User: The target is an SH3b domain-containing protein from Alphaproteobacteria, and the binder is a 68-residue minibinder.

Target sequence: MTRSHLATALRMAALCTLGAAAPAAAQPLDVPFDTYCPPDAQAACFGAATVMGLDPNGDGFLAVRTGPGTQYPMIARIHNGDRVGTYGGVGGWYAISFGPGDRLGWAHGNWLGNHIP

Starting design: QSKEKRRLFQRLLRELMFELFREGVSRSVRRRRLRELEELAKEAEEFGFPDIARNFRRSVRDQLRRRQ

A model of the two together, with the target as the first chain:
């Protein structure tokens, strides 16, 4: 079995992307969260999900907010098919990373699926 | 630099997780992606992020268990 060209290319491409030095806009969250996984965690702390289930004929977006609730201001919009990192949840809301800058925010889990794990 | 490298490992491992468990992926491709994920998790561990390596190894185990 040969080593994967994809893995090598992925690492090389990611290093080039990192060197682009495009800082993510610092958006202060009303409810911050930690992206560190403590050593004693019993389950995976970091996950992945895909935005899905939005009405293609409606607004077509999922609000990303500064906290886990509709009372918190919206800071971004994400759409069906968008892939996000997940960092745990509060009351049906997920702490997520999203977009090319890995911005942080909160999104409602009703429109997140294909969870891994 | 450490913070940027940490995000890079998380992003790359997340991308591999999506490819590993993408619908319709062949058994041979899945095996290759699993090897790539373990290699990258080991690199993250050696760089000083054992929590990242532990998380993604656990994530693979949990996802495979769910498919059974």
């Amino acid at each position: 079995m040969t080593r994967s060209h994809l893995a090598t290319a992925l690492r090389m491409a990611a290093l080039c992307t990192l060197g682009a030095a495009a800082p993510a806009a610092a958006q202060p969250l009303d409810v911050p969260f930690d992206t560190y996984c403590p050593p004693d965690a019993q389950a995976a702390c970091f996950g992945a999900a895909t935005v899905m289930g939005l009405d293609p004929n409606g607004d077509g977006f999922l609000a990303v907010r500064t906290g886990p609730g509709t009372q918190y201001p919206m800071i971004a919009r994400i759409h069906n098919g968008d892939r996000v990192g997940t960092y745990g949840g509060v009351g049906g809301w997920y702490a997520i990373s999203f977009g090319p800058g890995d911005r942080l925010g909160w999104a409602h889990g009703n429109w997140l699926g294909n969870h891994i794990p | 630099q450490s913070k940027e490298k940490r995000r890079l490992f998380q992003r790359l491992l997340r991308e591999l997780m999506f490819e590993l468990f993408r619908e319709g992926v062949s058994r041979s491709v899945r095996r290759r992606r699993l090897r790539e994920l373990e290699e990258l998790a080991k690199e993250a561990e050696e760089f000083g992020f054992p929590d990242i390596a532990r998380n993604f190894r656990r994530s693979v185990r949990d996802q495979l268990r769910r498919r059974q």

How does the binder sit?

Model: All structures and binding effects here are computed rather than measured. The binder's first helix lies across target strands, with F18 on target A48, A49, R83 and I116, and R11 and R14 forming salt bridges to target D102. Its third helix follows the target loop from C37 to F46 and reaches target I116 and P117. The second helix makes no steady contact. This design is our first template, the best so far, on which edits are made.

User: What does R6→F/E36→D/L40→I do?

Model: Predicted affinity falls, and the variant has no reliable pose. R6 hydrogen-bonds to the backbone of target T35 and rests on target Y36. Phenylalanine cannot donate that bond, which may matter, though the two second-helix edits could also disturb the fold.

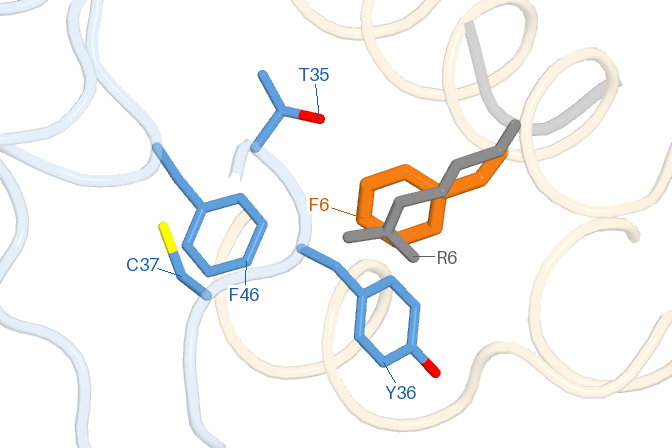
R6→F near target T35 and Y36, with the old side chain gray, the new one orange and target residues blue. Throughout, dashed lines are the polar contacts of just the one model drawn; only those that persist from model to model count as bonds in the text.

User: And F21→H/R32→E/N55→Q?

Model: Predicted affinity falls, with no dependable placement. N55 hydrogen-bonds to the backbone of target C45 and F46, and glutamine's extra carbon may overshoot. F21 also gives up its nonpolar ring against target I116, while R32 lies off the interface.

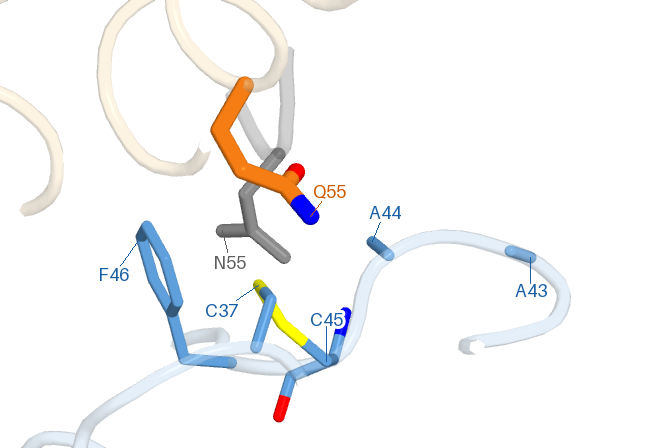
N55→Q beside target A44, C45 and F46.

User: What about F18→W/E36→G/F56→Q?

Model: Predicted affinity is about level, so the template stays. W18 covers the same target patch as F18, suggesting room for a larger ring. Q56 loses the contact with target F46, and position 36 still makes none. Elsewhere, binder Q10 gains a hydrogen bond to the backbone of target T35, while binder R22 approaches the like-charged target R83. These changes may offset each other.

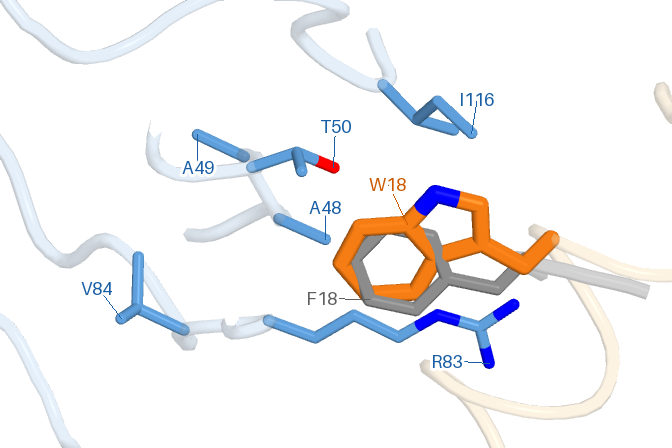
F18→W against target A48, A49, R83 and I116.

User: How does K5→L/R33→I/N55→Q fare?

Model: It falls in predicted affinity and finds no clear pose. Neither K5 nor R33 steadily touches the target, so suspicion returns to a longer side chain at 55, although that edit is not isolated.

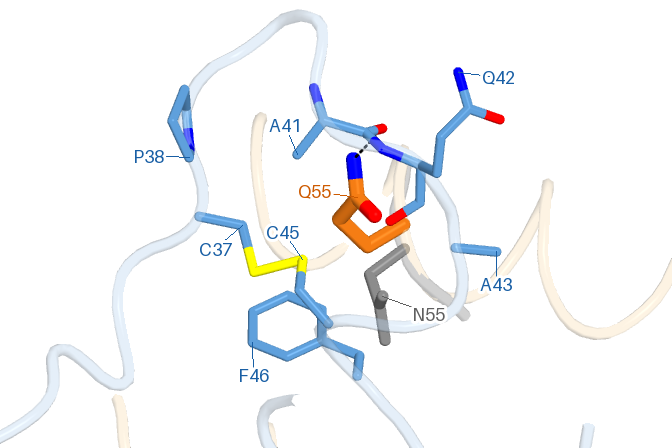
N55→Q near target C37, C45 and F46.

User: What happens with R14→Y/L40→Q/R54→Y?

Model: Predicted affinity falls sharply, leaving the pose uncertain. R14 lies on target A48 and G85 and pairs with target D102, while R54 rests on target P39. Rigid tyrosine rings may fit poorly where these flexible chains lie. Binder position 40 has no steady target contact.

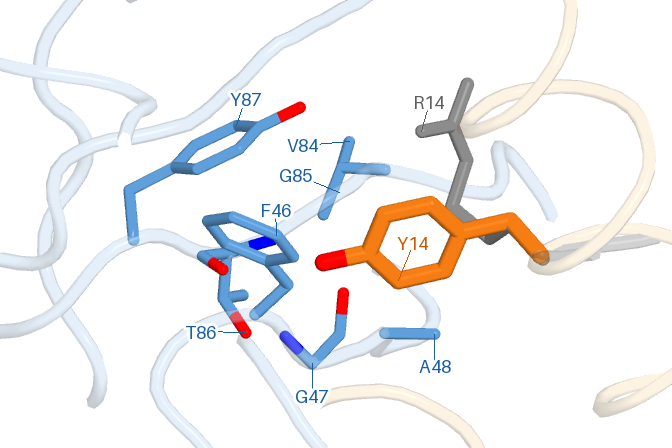
R14→Y by target A48 and G85, overlaid on the template's pose.

User: And Q10→F/M17→L/N55→S?

Model: Predicted affinity rises, and this becomes the template. Q10 only grazes target T35, F46 and Y87, whereas F10 settles against them, plausibly because a ring suits this aromatic patch. L17 keeps methionine's contact with target I116. The smaller S55 preserves the hydrogen bonds to the backbone of target C45 and F46, and binder D62 gains one to that of target A44. The credit cannot be divided among the edits.

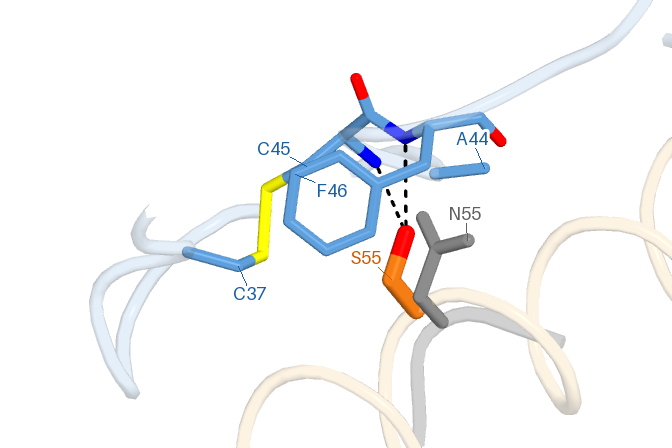
N55→S beside target C37, C45 and F46.

User: What does F10→W/S55→E/R61→A/D62→W do?

Model: There is a steep fall in predicted affinity, and no trustworthy pose. Glutamate puts a negative charge where S55 meets target backbone, and it cannot donate a hydrogen bond. R61 and D62 give up polar side chains that bond to the backbone of target Q42 and A44, and tryptophan may overfill the site of F10.

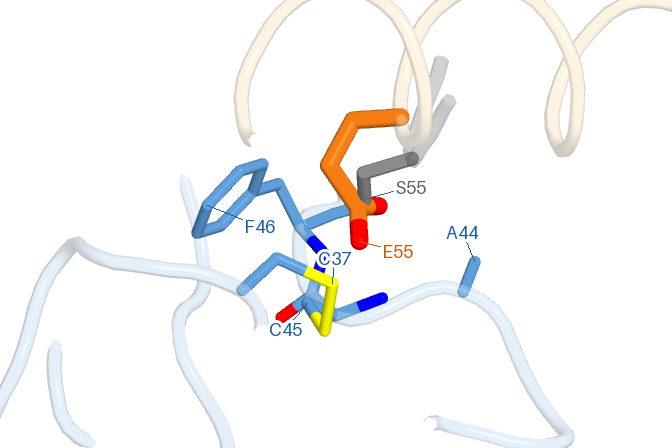
S55→E near target C45 and F46, overlaid on the template's pose.

User: How about L17→A/D51→Q/F56→S?

Model: Predicted affinity falls a long way, without a settled pose. L17 covers target I116 and F56 touches target F46, so shrinking both removes nonpolar surface. Glutamine may also miss the hydrogen bond from D51 to the backbone of target C37.

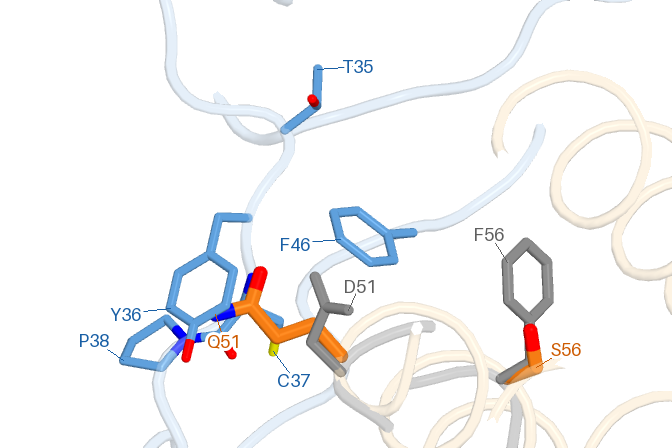
D51→Q/F56→S near target Y36, C37 and F46, overlaid on the template's pose.

User: And R58→I/S59→H/D62→R?

Model: This combination falls heavily in predicted affinity and cannot be placed reliably. In the template, R58, S59 and D62 hydrogen-bond to the backbone of target A41, F46 and A44, respectively. Replacing them together may unsettle the hold on this loop, but that says little about each edit individually.

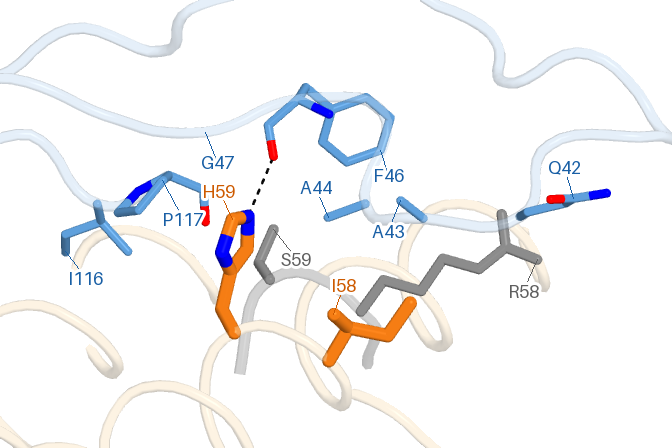
R58→I/S59→H near target A43, A44, F46 and P117.

User: What comes of R11→Q/E15→Q/D62→Q?

Model: A large fall in predicted affinity, with the pose in doubt. In this template R11 pairs with target D102, E15 with target R83, and D62 bonds to the backbone of target A44. Neutral glutamines cannot form salt bridges, and losing both together may contribute.

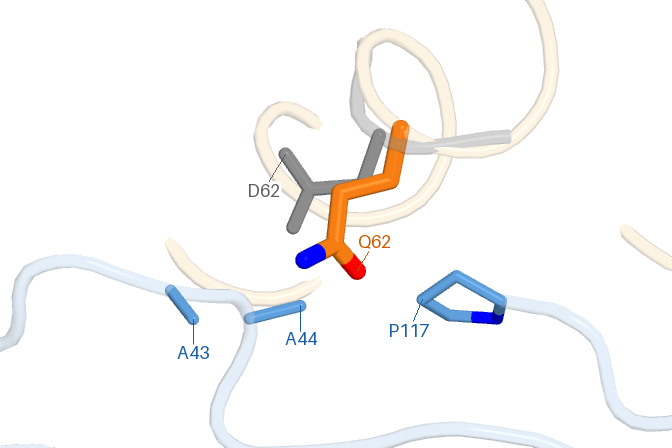
D62→Q near target A44 and P117, overlaid on the template's pose.

User: What about L17→V/S55→W/D62→F/R66→L?

Model: Predicted affinity falls steeply, and no firm pose emerges. Tryptophan is probably too bulky for the place S55 occupies against target C37 and F46. Valine shortens the reach toward target I116, and nonpolar side chains at 62 and 66 cannot bond to the backbone of target A44 and P117.

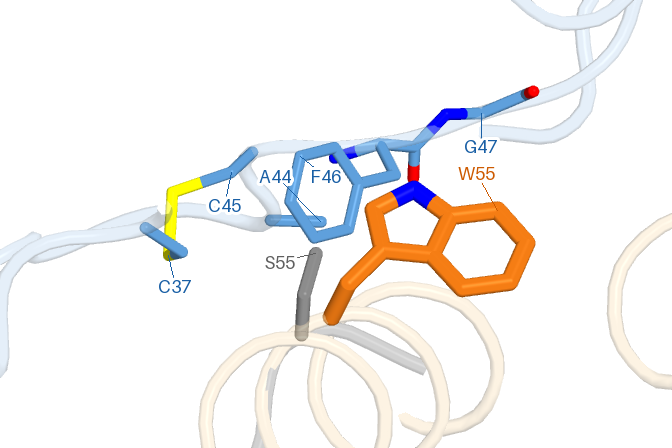
S55→W by target C37, C45 and F46, overlaid on the template's pose.

User: And F18→V/R54→L/F56→Y?

Model: Again predicted affinity falls far, with no convincing pose. Valine likely covers too little of target A48, A49, R83 and I116, which either aromatic residue spans. Leucine cannot reproduce the bond from R54 to the backbone of target C37, and tyrosine adds a hydroxyl near target F46.

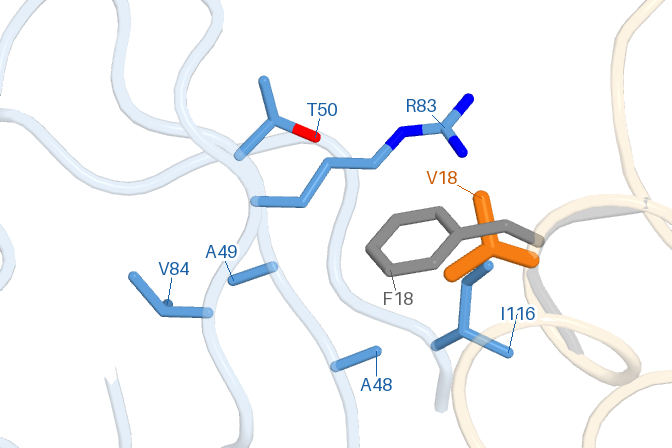
F18→V against target A48, A49, R83 and I116, overlaid on the template's pose.

User: How does R6→I/S55→W/R58→V do?

Model: Its predicted affinity falls markedly, and its placement is unresolved. Crowding by tryptophan at 55 is again a plausible cause. The variant also removes the arginines that bond to the backbone of target T35 and A41.

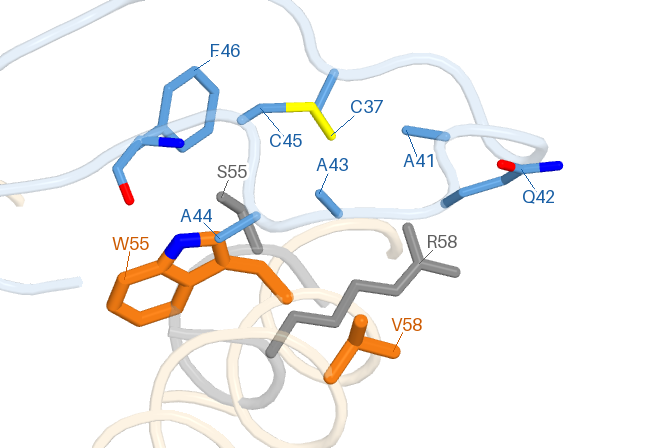
S55→W/R58→V along target A41, A44 and F46, overlaid on the template's pose.

User: What does F10→I/D51→L/R54→F/S59→T do?

Model: Predicted affinity falls by a wide margin, with no reliable pose. D51 and R54 both hydrogen-bond to the backbone of target C37, which nonpolar side chains cannot do. Isoleucine removes the ring lying on target F46 and Y87, and threonine adds a branch where S59 bonds to target F46.

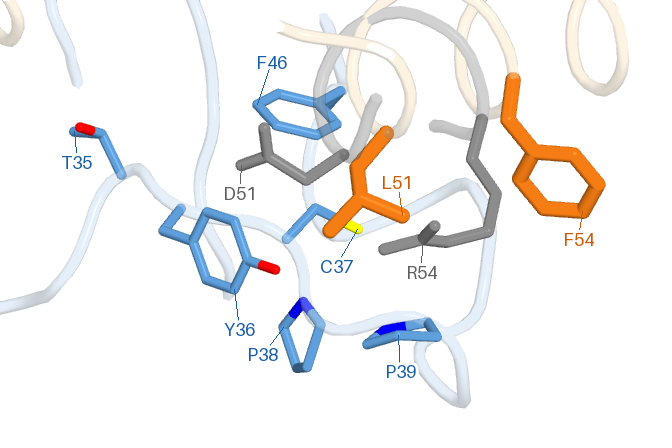
D51→L/R54→F near target Y36, C37 and P39.

User: And R6→Y/E15→M/D62→F?

Model: The fall in predicted affinity is large, and the pose is uncertain. Tyrosine may not reach the backbone of target T35 as R6 does. Methionine cannot pair with target R83, and phenylalanine cannot hydrogen-bond to target A44.

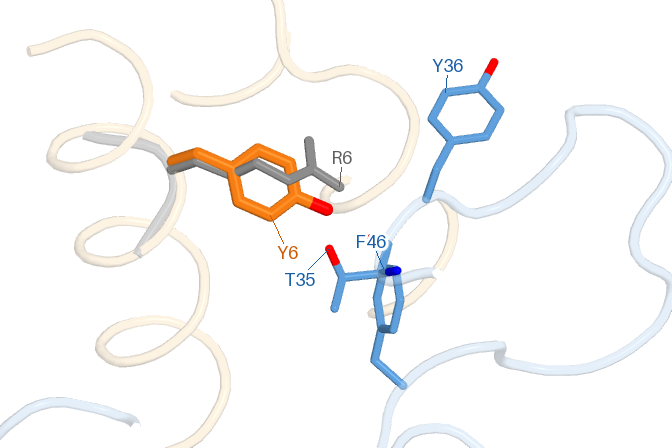
R6→Y near target T35 and Y36, overlaid on the template's pose.

User: What about L13→A/R58→I/S59→H?

Model: Predicted affinity rises, making this the new template. A13 touches target F46, which L13 does not steadily do, and binder L17 now reaches it too. I58 trades a hydrogen bond to target A41 for nonpolar packing on target A43 and A44. H59 keeps the bond to the backbone of target F46 and adds packing on target A44, F46 and P117, although binder S55 loses its own bond to F46.

The same edits at 58 and 59 fare badly alongside D62→R with L13 in place, so context matters. The smaller alanine may let the binder settle closer around target F46.

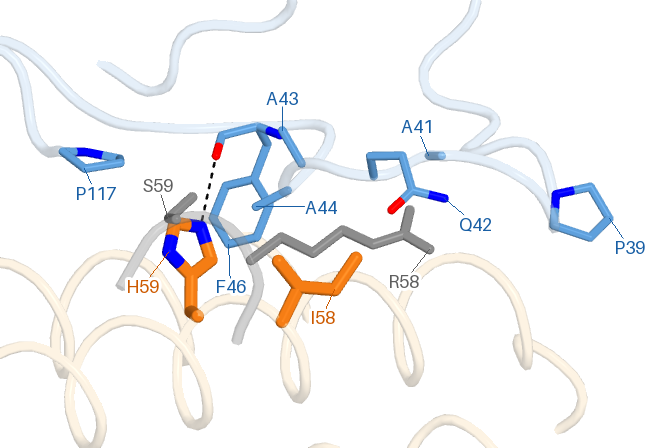
R58→I/S59→H against target A43, A44, F46 and P117.

User: How does D51→E/R54→Y/R61→P fare?

Model: Predicted affinity falls sharply, and the binder shifts. E51 touches target C37 and P39 but loses aspartate's backbone bond to C37, suggesting that length matters even with the same charge. Y54 leaves target P39, and P61 loses the bond to target Q42 while probably distorting the helix. On the first helix, R6 lets go of target T35.

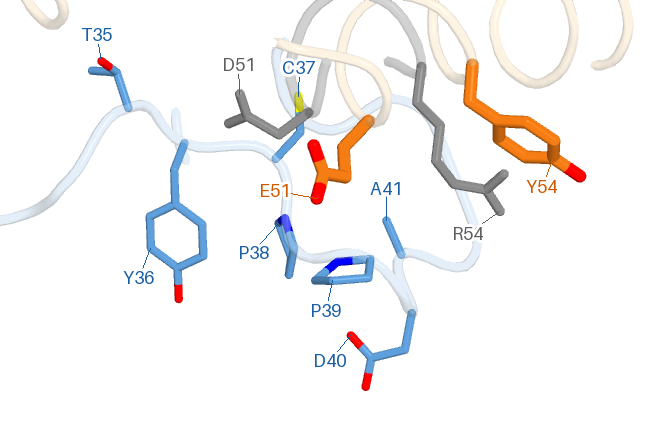
D51→E/R54→Y near target Y36, C37 and P39.

User: And L12→Q/R14→V/F21→H/D62→R?

Model: Predicted affinity rises, and this variant takes over as the template. V14 gives up arginine's polar links to target S97 and D102 and packs on target F46 and G85, where a compact nonpolar group seems to fit. R62 bonds to the backbone of target P117, whereas D62 has no steady contact in the preceding template. H21 keeps target I116 but loses P117, and position 12 stays off the interface. Binder R11 loses its salt bridge to target D102, while binder R7 gains packing on target L104. F21→H and D62→R both appear in earlier losing variants, so those losses do not rule out the individual edits.

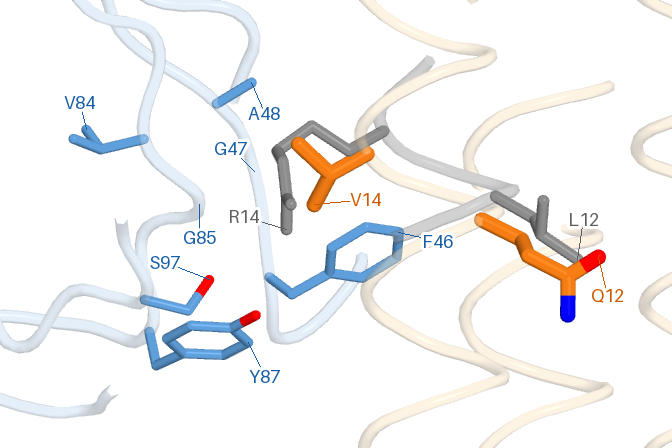
L12→Q/R14→V, with target F46, A48, G85 and S97.

User: Which design is best overall?

Model: That last template, with a confidently modelled interface and predicted affinity far above the start. It carries Q10→F/L12→Q/L13→A/R14→V/M17→L/F21→H/N55→S/R58→I/S59→H/D62→R.

Final design: QSKEKRRLFFRQAVELLFELHREGVSRSVRRRRLRELEELAKEAEEFGFPDIARSFRIHVRRQLRRRQ

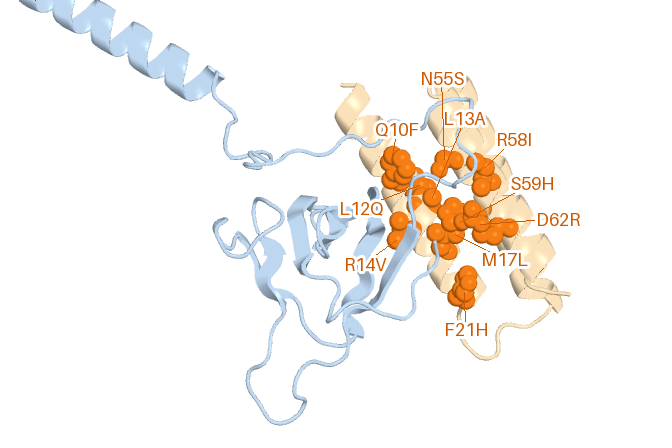
The whole final complex, with the target pale blue, the binder pale orange and side chains that differ from the start as orange spheres.

User: What does this target want from a binder?

Model: The predictions favor enclosing target F46 between the first and third helices. On the binder, that means phenylalanine at 10, compact nonpolar residues at 13 and 14, leucine at 17 and histidine at 59. F56 joins them, though one variant loses that contact without a net cost. An aromatic at 18 covers target A48, A49, R83 and I116, and isoleucine at 58 covers target A43 and A44.

Around this core, the predictions favor polar side chains that meet target backbone: R6 at target T35, D51 at target C37, R54 at target A41, a small S55 at target A44 and R62 at target P117. Binder R7 supplies the salt bridge to target D102 and bonds to target Y87 and S97.

They disfavor long or bulky residues at 55, shrinking 17 or 18, replacing R6, D51 or R54, and proline in the third helix. Every variant combines several edits, so these preferences remain inferences that depend on the neighboring residues.